The binder covered a surface with two main parts on its target, a YdeI/OmpD-associated family protein from Bacteroidales. One was a helical patch rich in basic and aromatic side chains, and the other was a set of strands with neighbouring loops. The binder was a 63-residue miniprotein with three helices.

Target sequence: MEVTLLLDIDSREELYRWFVENHGTVGDFWLRVNRAAEDCPGVIRYVDAVEVALCFGWIDSTMKRIDDGKAVQHFTPRRKGCNWCEHNVERCRRLIRRGEMTPAGLAVIPDLDPAHFVFEDWVLAAIRADRKAWKFFRSLPENYRRIKIDRIQHYKHTGRTDYAEKTLQKFISDCHDGRIQPGWSDFGRLENY

Starting binder: MIMTKDELLDFFLDFMFERGLDDDDAMYRLENAVEDFFEDNDEEIDVDSDEGFRDFFRVFLGV

In silico complex, binder last:
């Protein structure tokens, strides 16, 4: 895939302004992003780029390496009917609360009511069968539970039953031992908003 | 090697589970990336020769 537009943007604020002016006329772009926990001067954080894109109805897609040790992230408008992970839905809930979501983003987001998220009986029954895991699970923030269970249920819904079961058993084991799985909170952004 | 979209998904998912690289977003990011690859391509891809796929594989999986 050819890199047709590589943005020279290193801040959330600058990217947001670029989207305001360009999101309706540009078909895609590529952007260098920092996925690490530590800051990288001159490189926008991946989570910031994803959040800004969501505000305008765009999504990250593939990646490409263009020089030694540096990758660029592809961003495109979100296609109609594409799957929404609960992680991105939760990001959108936060972005709306922050007043950053635009009409372009609102036009493509799914139902955001967390009460409409379904914890399916087969998942809940499996967690309940381990009393210690069930107690820990109930003590966890609901958004954490939705994000982790969404992935398990998606594997099942897409016919990947072995992956669903393996992921569920790992999740139950972690709950049994009182362990919170990493990578869900966007470096704390989703814990308190 | 010639792979379809679903074969690519299964290949990457198997690789992730073997190496403990499973996280909440990985499957969704992989789904989006595979859809993007096939947007401008046929229903199949030669994973041994496609540079874009090789770069994604290396970056996505940390190799």
């Amino acid at each position: 895939m050819e890199v047709t537009l590589l943005l020279d943007i290193d801040s959330r604020e600058e990217l947001y302004r670029w989207f305001v002016e360009n999101h309706g006329t540009v078909g895609d772009f590529w952007l260098r992003v920092n996925r690490a926990a530590e800051d990288c001067p001159g490189v926008i954080r991946y989570v910031d780029a994803v959040e800004v894109a969501l505000c305008f109805g765009w999504i990250d897609s593939t990646m490409k390496r263009i020089d030694d040790g540096k990758a660029v992230q592809h961003f495109t408008p979100r296609r109609k009917g594409c799957n929404w992970c609960e992680h991105n839905v939760e990001r959108c809930r936060r972005l709306i609360r922050r007043g950053e979501m635009t009409p372009a983003g609102l036009a493509v987001i799914p139902d955001l009511d967390p009460a409409h998220f379904v914890f399916e009986d087969w998942v809940l029954a499996a967690i309940r069968a381990d009393r210690k895991a069930w107690k820990f699970f109930r003590s966890l923030p609901e958004n954490y539970r939705r994000i982790k269970i969404d992935r398990i249920q998606h594997y099942k819904h897409t016919g990947r039953t072995d992956y669903a079961e393996k992921t569920l058993q790992k999740f139950i084991s972690d709950c049994h031992d009182g362990r919170i799985q990493p990578g869900w909170s966007d470096f704390g952004r989703l814990e308190n908003y | 090697m010639i792979m379809t979209k679903d074969e690519l998904l299964d290949f990457f998912l198997d690789f992730m589970f073997e190496r403990g690289l499973d996280d909440d977003d990985a499957m969704y990011r992989l789904e989006n990336a595979v859809e993007d690859f096939f947007e401008d391509n046929d229903e199949e891809i030669d994973v041994d020769s496609d540079e874009g796929f090789r770069d994604f594989f290396r970056v996505f999986l940390g190799v």

All structures and binding effects described here were computed, and none were measured. A script chose the substitutions, all in the binder, and each trial was compared with the parent sequence, meaning the best design up to that point.

## Trial 1: D55E

Asp55, in the binder's third helix, only grazed the target's Lys64 and Arg65. It seemed that D55E, when placed in the parent sequence, was inconsequential for predicted binding, and it was not kept. The longer glutamate rested against Lys64, but an extra methylene with the same charge probably changed little.

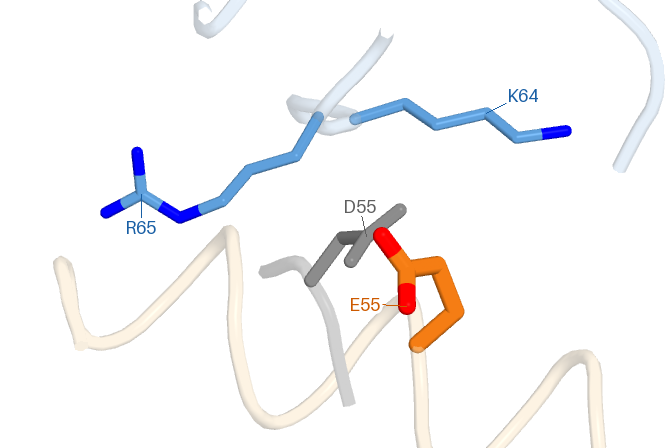
D55E beside the target's Lys64 and Arg65, with the old side chain gray, the new one orange and target residues blue. Throughout, dashed lines are the polar contacts of just the one model drawn; the description keeps to bonds found in a majority of the models.

## Trial 2: D36N

Asp36, in the binder's second helix, lay against the target's Met1 and hydrogen-bonded to its Ser61 and His74. The D36N change seemed to do nothing for predicted binding, so the parent sequence stayed. Asn36 hydrogen-bonded to the target's Arg79 instead, as did the binder's Asn32. One set of polar contacts may simply have replaced another.

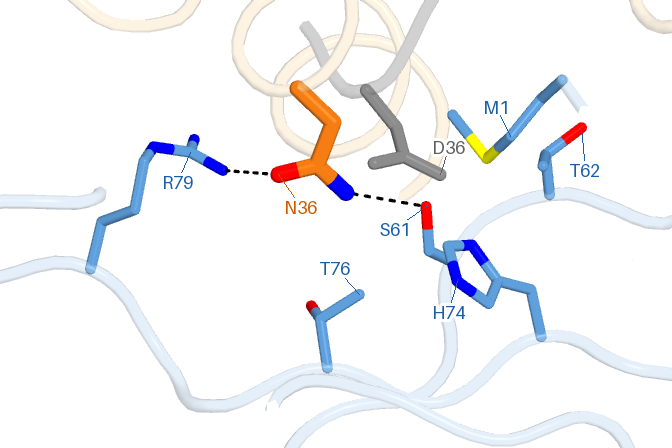
D36N with the target's Met1, Ser61, His74 and Arg79.

## Trial 3: V59A

Val59, in the binder's third helix, sat against the target's Met63 and Arg65. Variant V59A was predicted to bind about as well as the parent sequence and was set aside. Alanine still reached Met63 and now touched Lys64, suggesting that these strand residues did not demand much bulk.

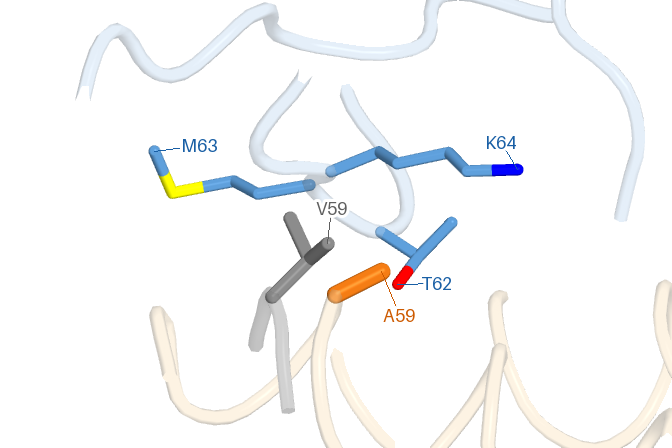
V59A with the target's Thr62, Met63 and Lys64, the old binder overlaid on the new pose.

## Trial 4: M27F

Met27, in the binder's second helix, nestled against the target's His154, Tyr155, Thr158 and Arg160. In the parent sequence, M27F appeared favorable to predicted binding, and it was carried forward. Phenylalanine touched the same residues, so new partners did not explain the gain. A hydrophobic side chain less flexible than methionine may have settled more easily against the target's rings.

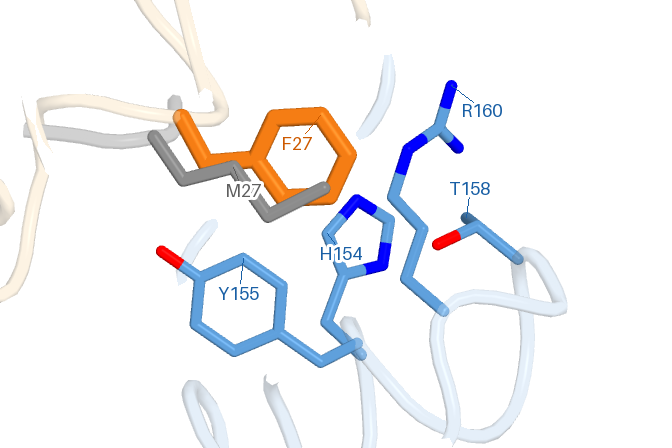
M27F with the target's His154, Tyr155, Thr158 and Arg160.

## Trial 5: F17Q, D25N and E35W

The binder's Phe17, in the first helix, lay against the target's Tyr163 and Lys166. In the second helix, Asp25 hydrogen-bonded to the target's His87 and formed a salt bridge with its Arg91, while Glu35 leaned on the target's Arg79. Together, F17Q, D25N and E35W seemed to hurt predicted binding badly, and they were dropped.

Gln17 kept Tyr163 but lost Lys166, Asn25 kept His87 but lost the salt bridge, and Trp35 stayed against Arg79. Removing an aromatic ring or acids near basic residues could each have been costly, but the trial could not separate these effects.

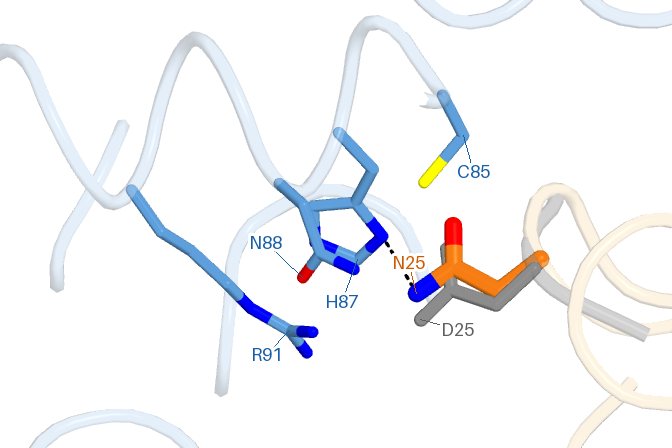
D25N with the target's Cys85, His87, Asn88 and Arg91.

## Trial 6: Y28H

Tyr28, in the binder's second helix, touched the target's Asn83, Trp84, Cys85, Asp150 and His154, and hydrogen-bonded to Asp150. Variant Y28H behaved as a severely compromised binder in the prediction and was rejected. Histidine retained Asn83, Cys85 and His154 but reached neither Trp84 nor Asp150. Its smaller, more polar ring probably left this site underfilled.

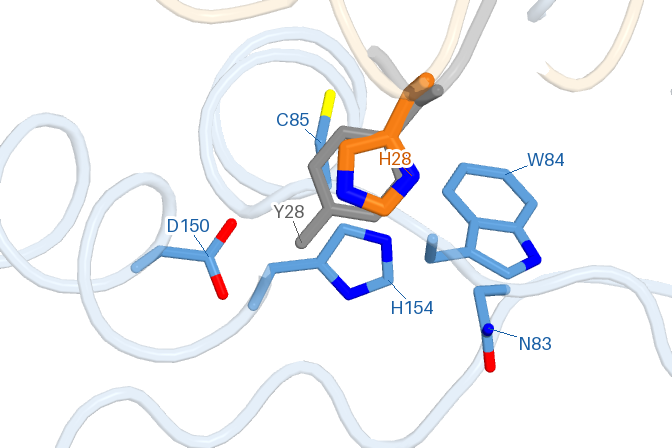
Y28H with the target's Asn83, Trp84, Cys85, Asp150 and His154.

## Trial 7: E31Q

Glu31, also in the binder's second helix, rested against the target's His154 and hydrogen-bonded to it. It seemed that E31Q was strongly unfavorable to predicted binding, so glutamate stayed. Glutamine preserved the hydrogen bond, though not the packing, which hardly explained so large a loss. Since the two side chains are nearly the same size, the likelier cause was removing a negative charge beside a basic patch.

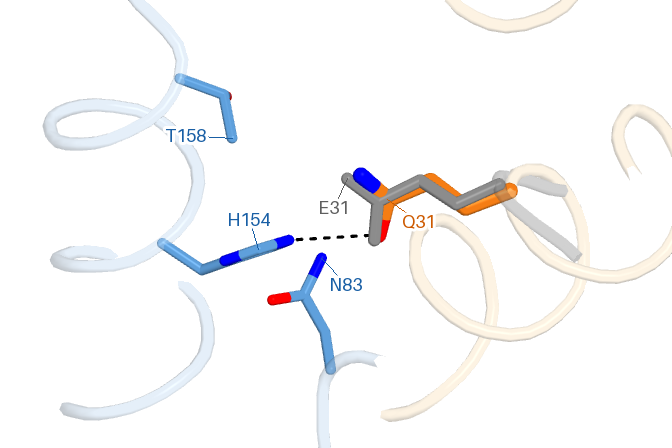
E31Q with the target's Asn83, His154 and Thr158.

## Trial 8: Y28W

The binder's Tyr28 still spanned the target's Asn83 to Cys85 and its His154, with a hydrogen bond to Asp150. The Y28W change seemed to help predicted binding, and it joined Phe27 in the parent sequence.

Tryptophan lay against the target's Cys85, Asp150, Arg151 and His154. The binder's Phe27 now touched Arg151 too, and its Asp24 took over the salt bridge to that arginine from Asp22. The binder's Asp25 lost its bridge to the target's Arg91. Both histidine and tryptophan gave up the Asp150 hydrogen bond, with opposite outcomes, so a broad aromatic surface probably mattered more than that bond.

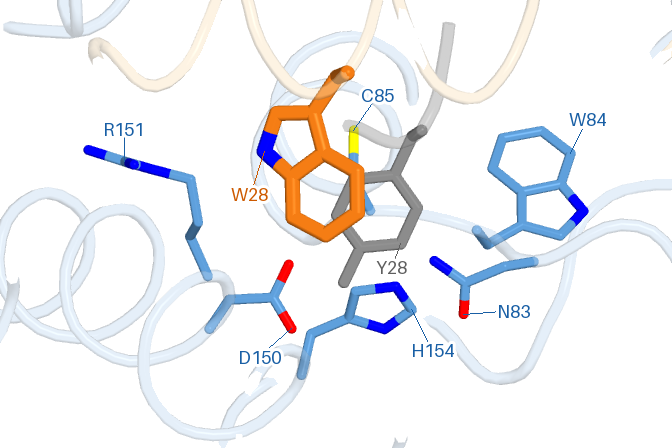
Y28W with the target's Cys85, Asp150, Arg151 and His154.

## Trial 9: D10N, D25V and D55T

This trial replaced an aspartate in each binder helix. Asp10 formed a salt bridge with the target's Arg160 and a backbone hydrogen bond with its Tyr163, Asp25 brushed the target's Tyr46, and Asp55 paired with the target's Lys64. The variant carrying D10N, D25V and D55T was predicted to be a much poorer binder and was discarded.

It could not be placed reliably on the target, so its contacts were unknown. Losing so much negative charge was a plausible cause, as was putting beta-branched residues into helices, but no single substitution could be blamed.

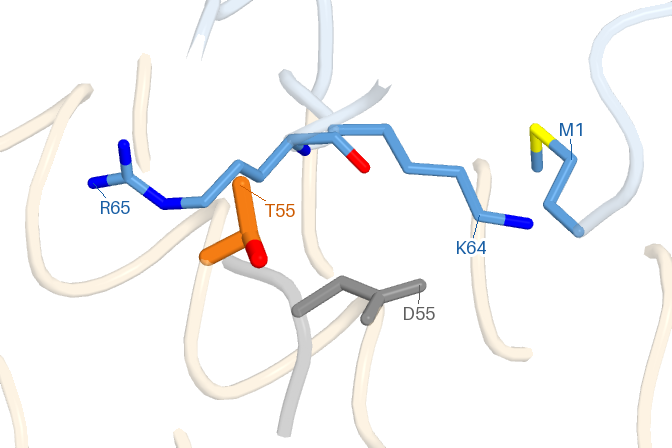
D55T with the target's Met1, Lys64 and Arg65.

## Trial 10: G52D, R58D and F60L

These positions all lay in the binder's third helix. Gly52 only skimmed the target's Met1, Arg58 was marginally in touch with the target's Arg65, and Phe60 had no consistent partner. Placed together in the parent sequence, G52D, R58D and F60L appeared favorable to predicted binding, and all were kept.

Asp52 lay against Met1 and hydrogen-bonded to its backbone, Asp58 formed a salt bridge with Arg65, and Leu60 stayed out of the interface. The binder's Asp6 also gained a backbone hydrogen bond with the target's Arg160. Turning a like-charge pairing into an attractive one made chemical sense, but the credit belonged to the group.

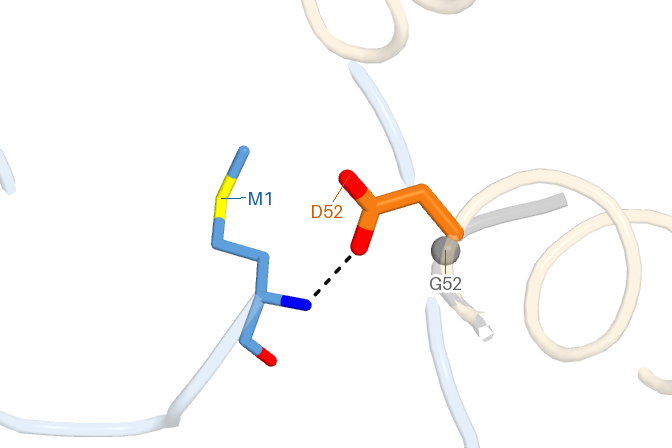
G52D beside the target's Met1.

## Trial 11: V63L

Val63, the binder's last residue, had no lasting contact with the target. The V63L change seemed to make no real difference to predicted binding and was not retained. Leucine found no partner either, as might be expected at a loose chain end.

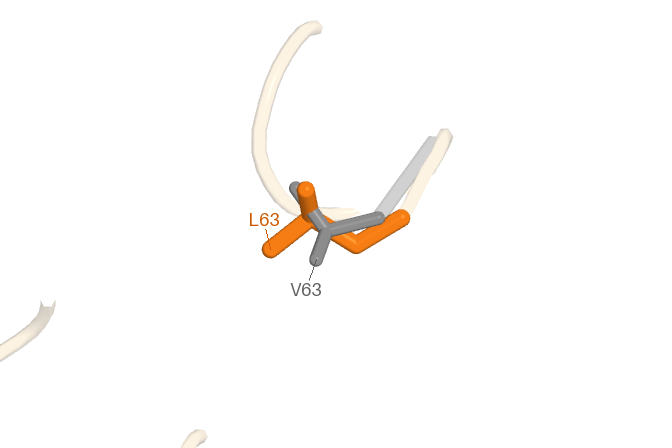
V63L, with no target residue close enough to be drawn.

## Trial 12: D36Y

By now the binder's Asp36 touched the target's Met1 and Thr62, hydrogen-bonded to its Ser61, His74 and Thr62 backbone, and formed a salt bridge with its Arg79. Variant D36Y behaved in the prediction as a binder equivalent to the parent sequence, which was left unchanged. Tyrosine gave up those polar bonds and lay across Met1, Ser61, Thr62 and His74. Packing may have compensated, and together with D36N this suggested a tolerant position.

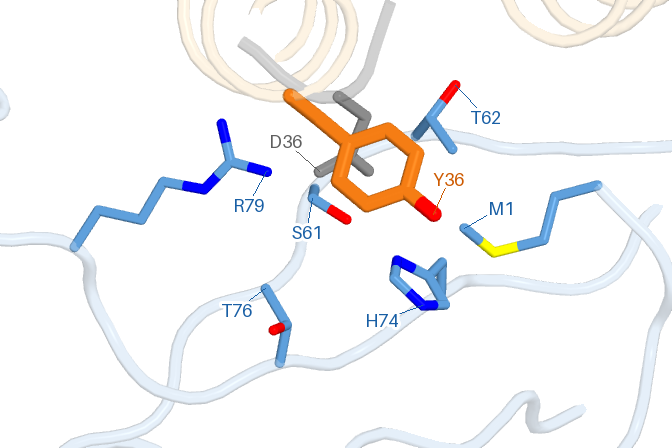
D36Y with the target's Met1, Ser61, Thr62, His74 and Arg79.

## Trial 13: F27V

The binder's Phe27 sat against the target's Arg151, His154 and Tyr155. It seemed that F27V was of little consequence for predicted binding, and phenylalanine stayed.

Valine kept His154 and Tyr155, while Arg151 regained polar contacts with the binder's Asp22 and Asp23. The binder's Leu13 also reached the target's Arg160, although contacts with the target's Arg35 were lost. These shifts may have offset the smaller side chain. The earlier gain from M27F therefore did not mean that a ring was required, at least in this later background.

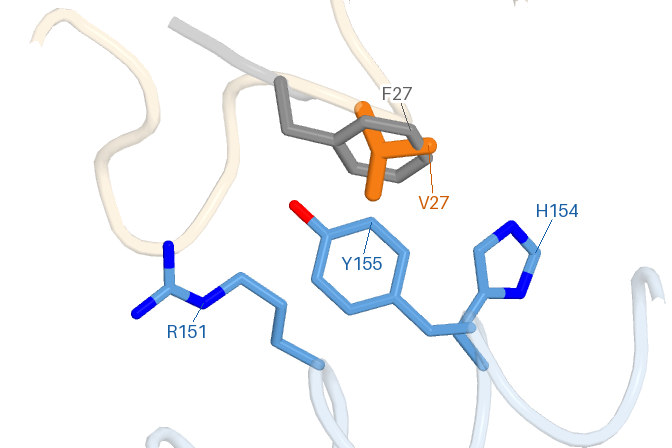
F27V with the target's Arg151, His154 and Tyr155.

## Trial 14: F37Q

Phe37, in the binder's second helix, made only glancing contact with the target's Thr62. The F37Q change seemed to hurt predicted binding and was dropped. Glutamine was just as peripheral, so direct contacts did not explain the loss. Elsewhere some contacts formed and others broke, including that between the binder's Asn32 and the target's Ile59. Phenylalanine may have helped hold the binder's own helices in position.

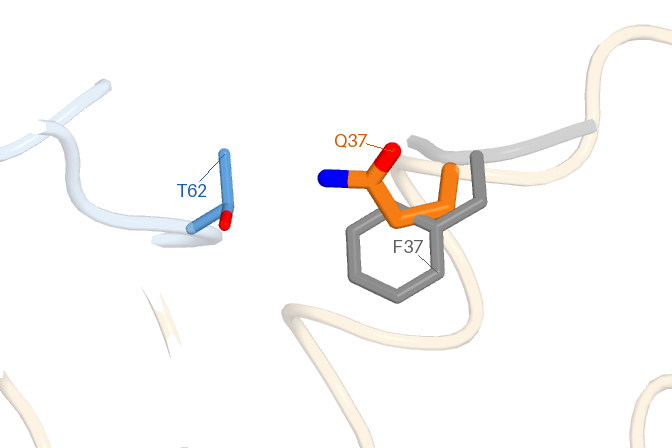
F37Q beside the target's Thr62.

## Trial 15: D14Y

Asp14, in the binder's first helix, made both side-chain and backbone hydrogen bonds with the target's Tyr163. Variant D14Y was computed to bind on a par with the parent sequence and was not adopted. Only the backbone hydrogen bond remained, suggesting that the aspartate side chain had contributed little.

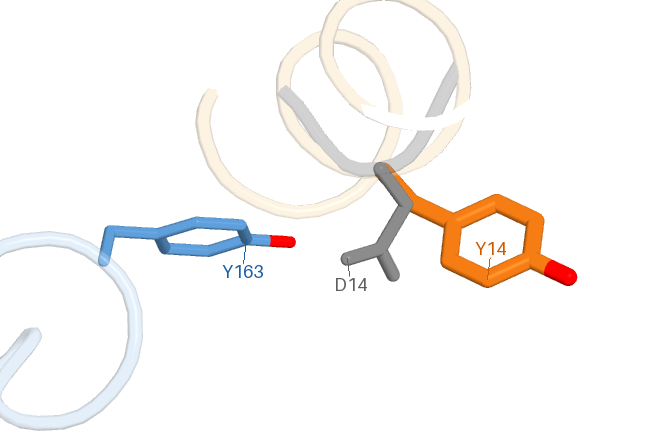
D14Y beside the target's Tyr163.

## Trial 16: D14F

The binder's Asp14, still hydrogen-bonded to the target's Tyr163, was next replaced with phenylalanine. In the parent sequence, D14F appeared inconsequential for predicted binding, so aspartate stayed. Again the backbone hydrogen bond survived and the ring found no packing partner. Evidently not every acid on the binder mattered equally.

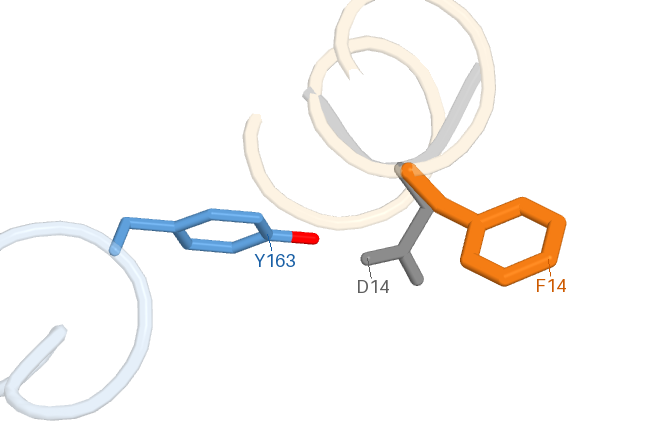
D14F beside the target's Tyr163.

## Trial 17: L13Y

Leu13, in the binder's first helix, rested against the target's Tyr155 and Tyr163. The L13Y change seemed to weaken predicted binding and was rejected. Tyrosine kept both partners and added the target's Arg160, but the binder's Asp14 lost its backbone hydrogen bond with Tyr163. The larger ring may have nudged the helix out of position.

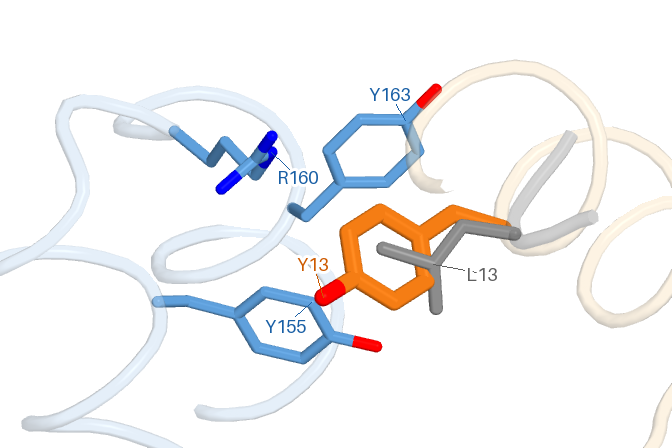
L13Y with the target's Tyr155, Arg160 and Tyr163.

## Trial 18: R29S, A33G and V59I

In the binder's second helix, Arg29 pressed against the target's like-charged Arg35, and Ala33 touched the target's Thr62. The binder's Val59 lay on the target's Met63, Lys64 and Ala71. The variant with R29S, A33G and V59I was predicted to bind much like the parent sequence and was not kept.

Ser29 no longer met Arg35, Gly33 only brushed the target's Ser61 and Thr62, and Ile59 added the target's Arg65. The binder's Asp25 and Asp55 lost salt bridges, while its Asp52 gained one. Relief of charge repulsion may have been cancelled by glycine's cost to the helix, or each substitution may have done little.

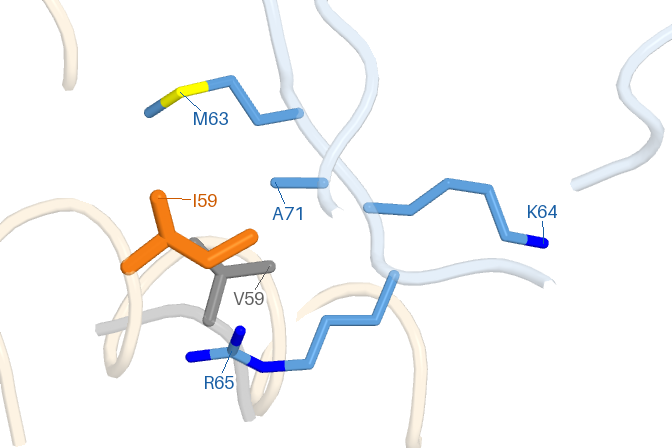
V59I with the target's Met63, Lys64, Arg65 and Ala71.

## The final design

The best design came from trial 10 and carried M27F, Y28W, G52D, R58D and F60L. It was predicted to bind far better than the starting binder, and its interface was modelled with confidence.

Final binder: MIMTKDELLDFFLDFMFERGLDDDDAFWRLENAVEDFFEDNDEEIDVDSDEDFRDFFDVLLGV

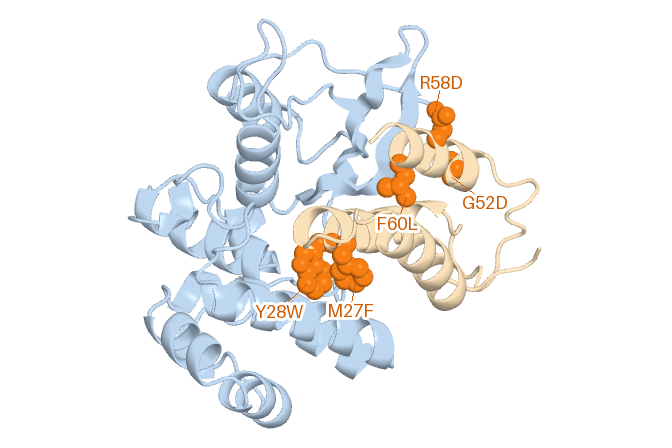
The final complex, with the target pale blue, the binder pale orange and side chains that differ from the start as orange spheres.

## What this target wanted

The predictions pointed most clearly to the binder's second helix, where it met the target's Arg151, His154 and Tyr155. They favored a large aromatic at binder position 28, with tryptophan the best of those tried, and glutamate at 31. Position 27 was well served by phenylalanine, with valine comparable in the later design. They also preferred leucine to tyrosine at 13, and phenylalanine to glutamine at 37.

More broadly, the predictions favored acids facing basic residues. In the final model, the binder's Asp6 and Asp10 paired with the target's Arg160, Asp24 with its Lys148 and Arg151, and Asp55 and Asp58 with its Lys64 and Arg65, though none of these charges was removed or added on its own. Binder positions 14, 36, 59 and 63 tolerated the replacements tried.

The changes that the predictions argued against were a small polar ring at binder position 28, a neutral amide at 31, extra bulk at 13, a polar residue at 37, and combinations that removed several of the binder's acids at once.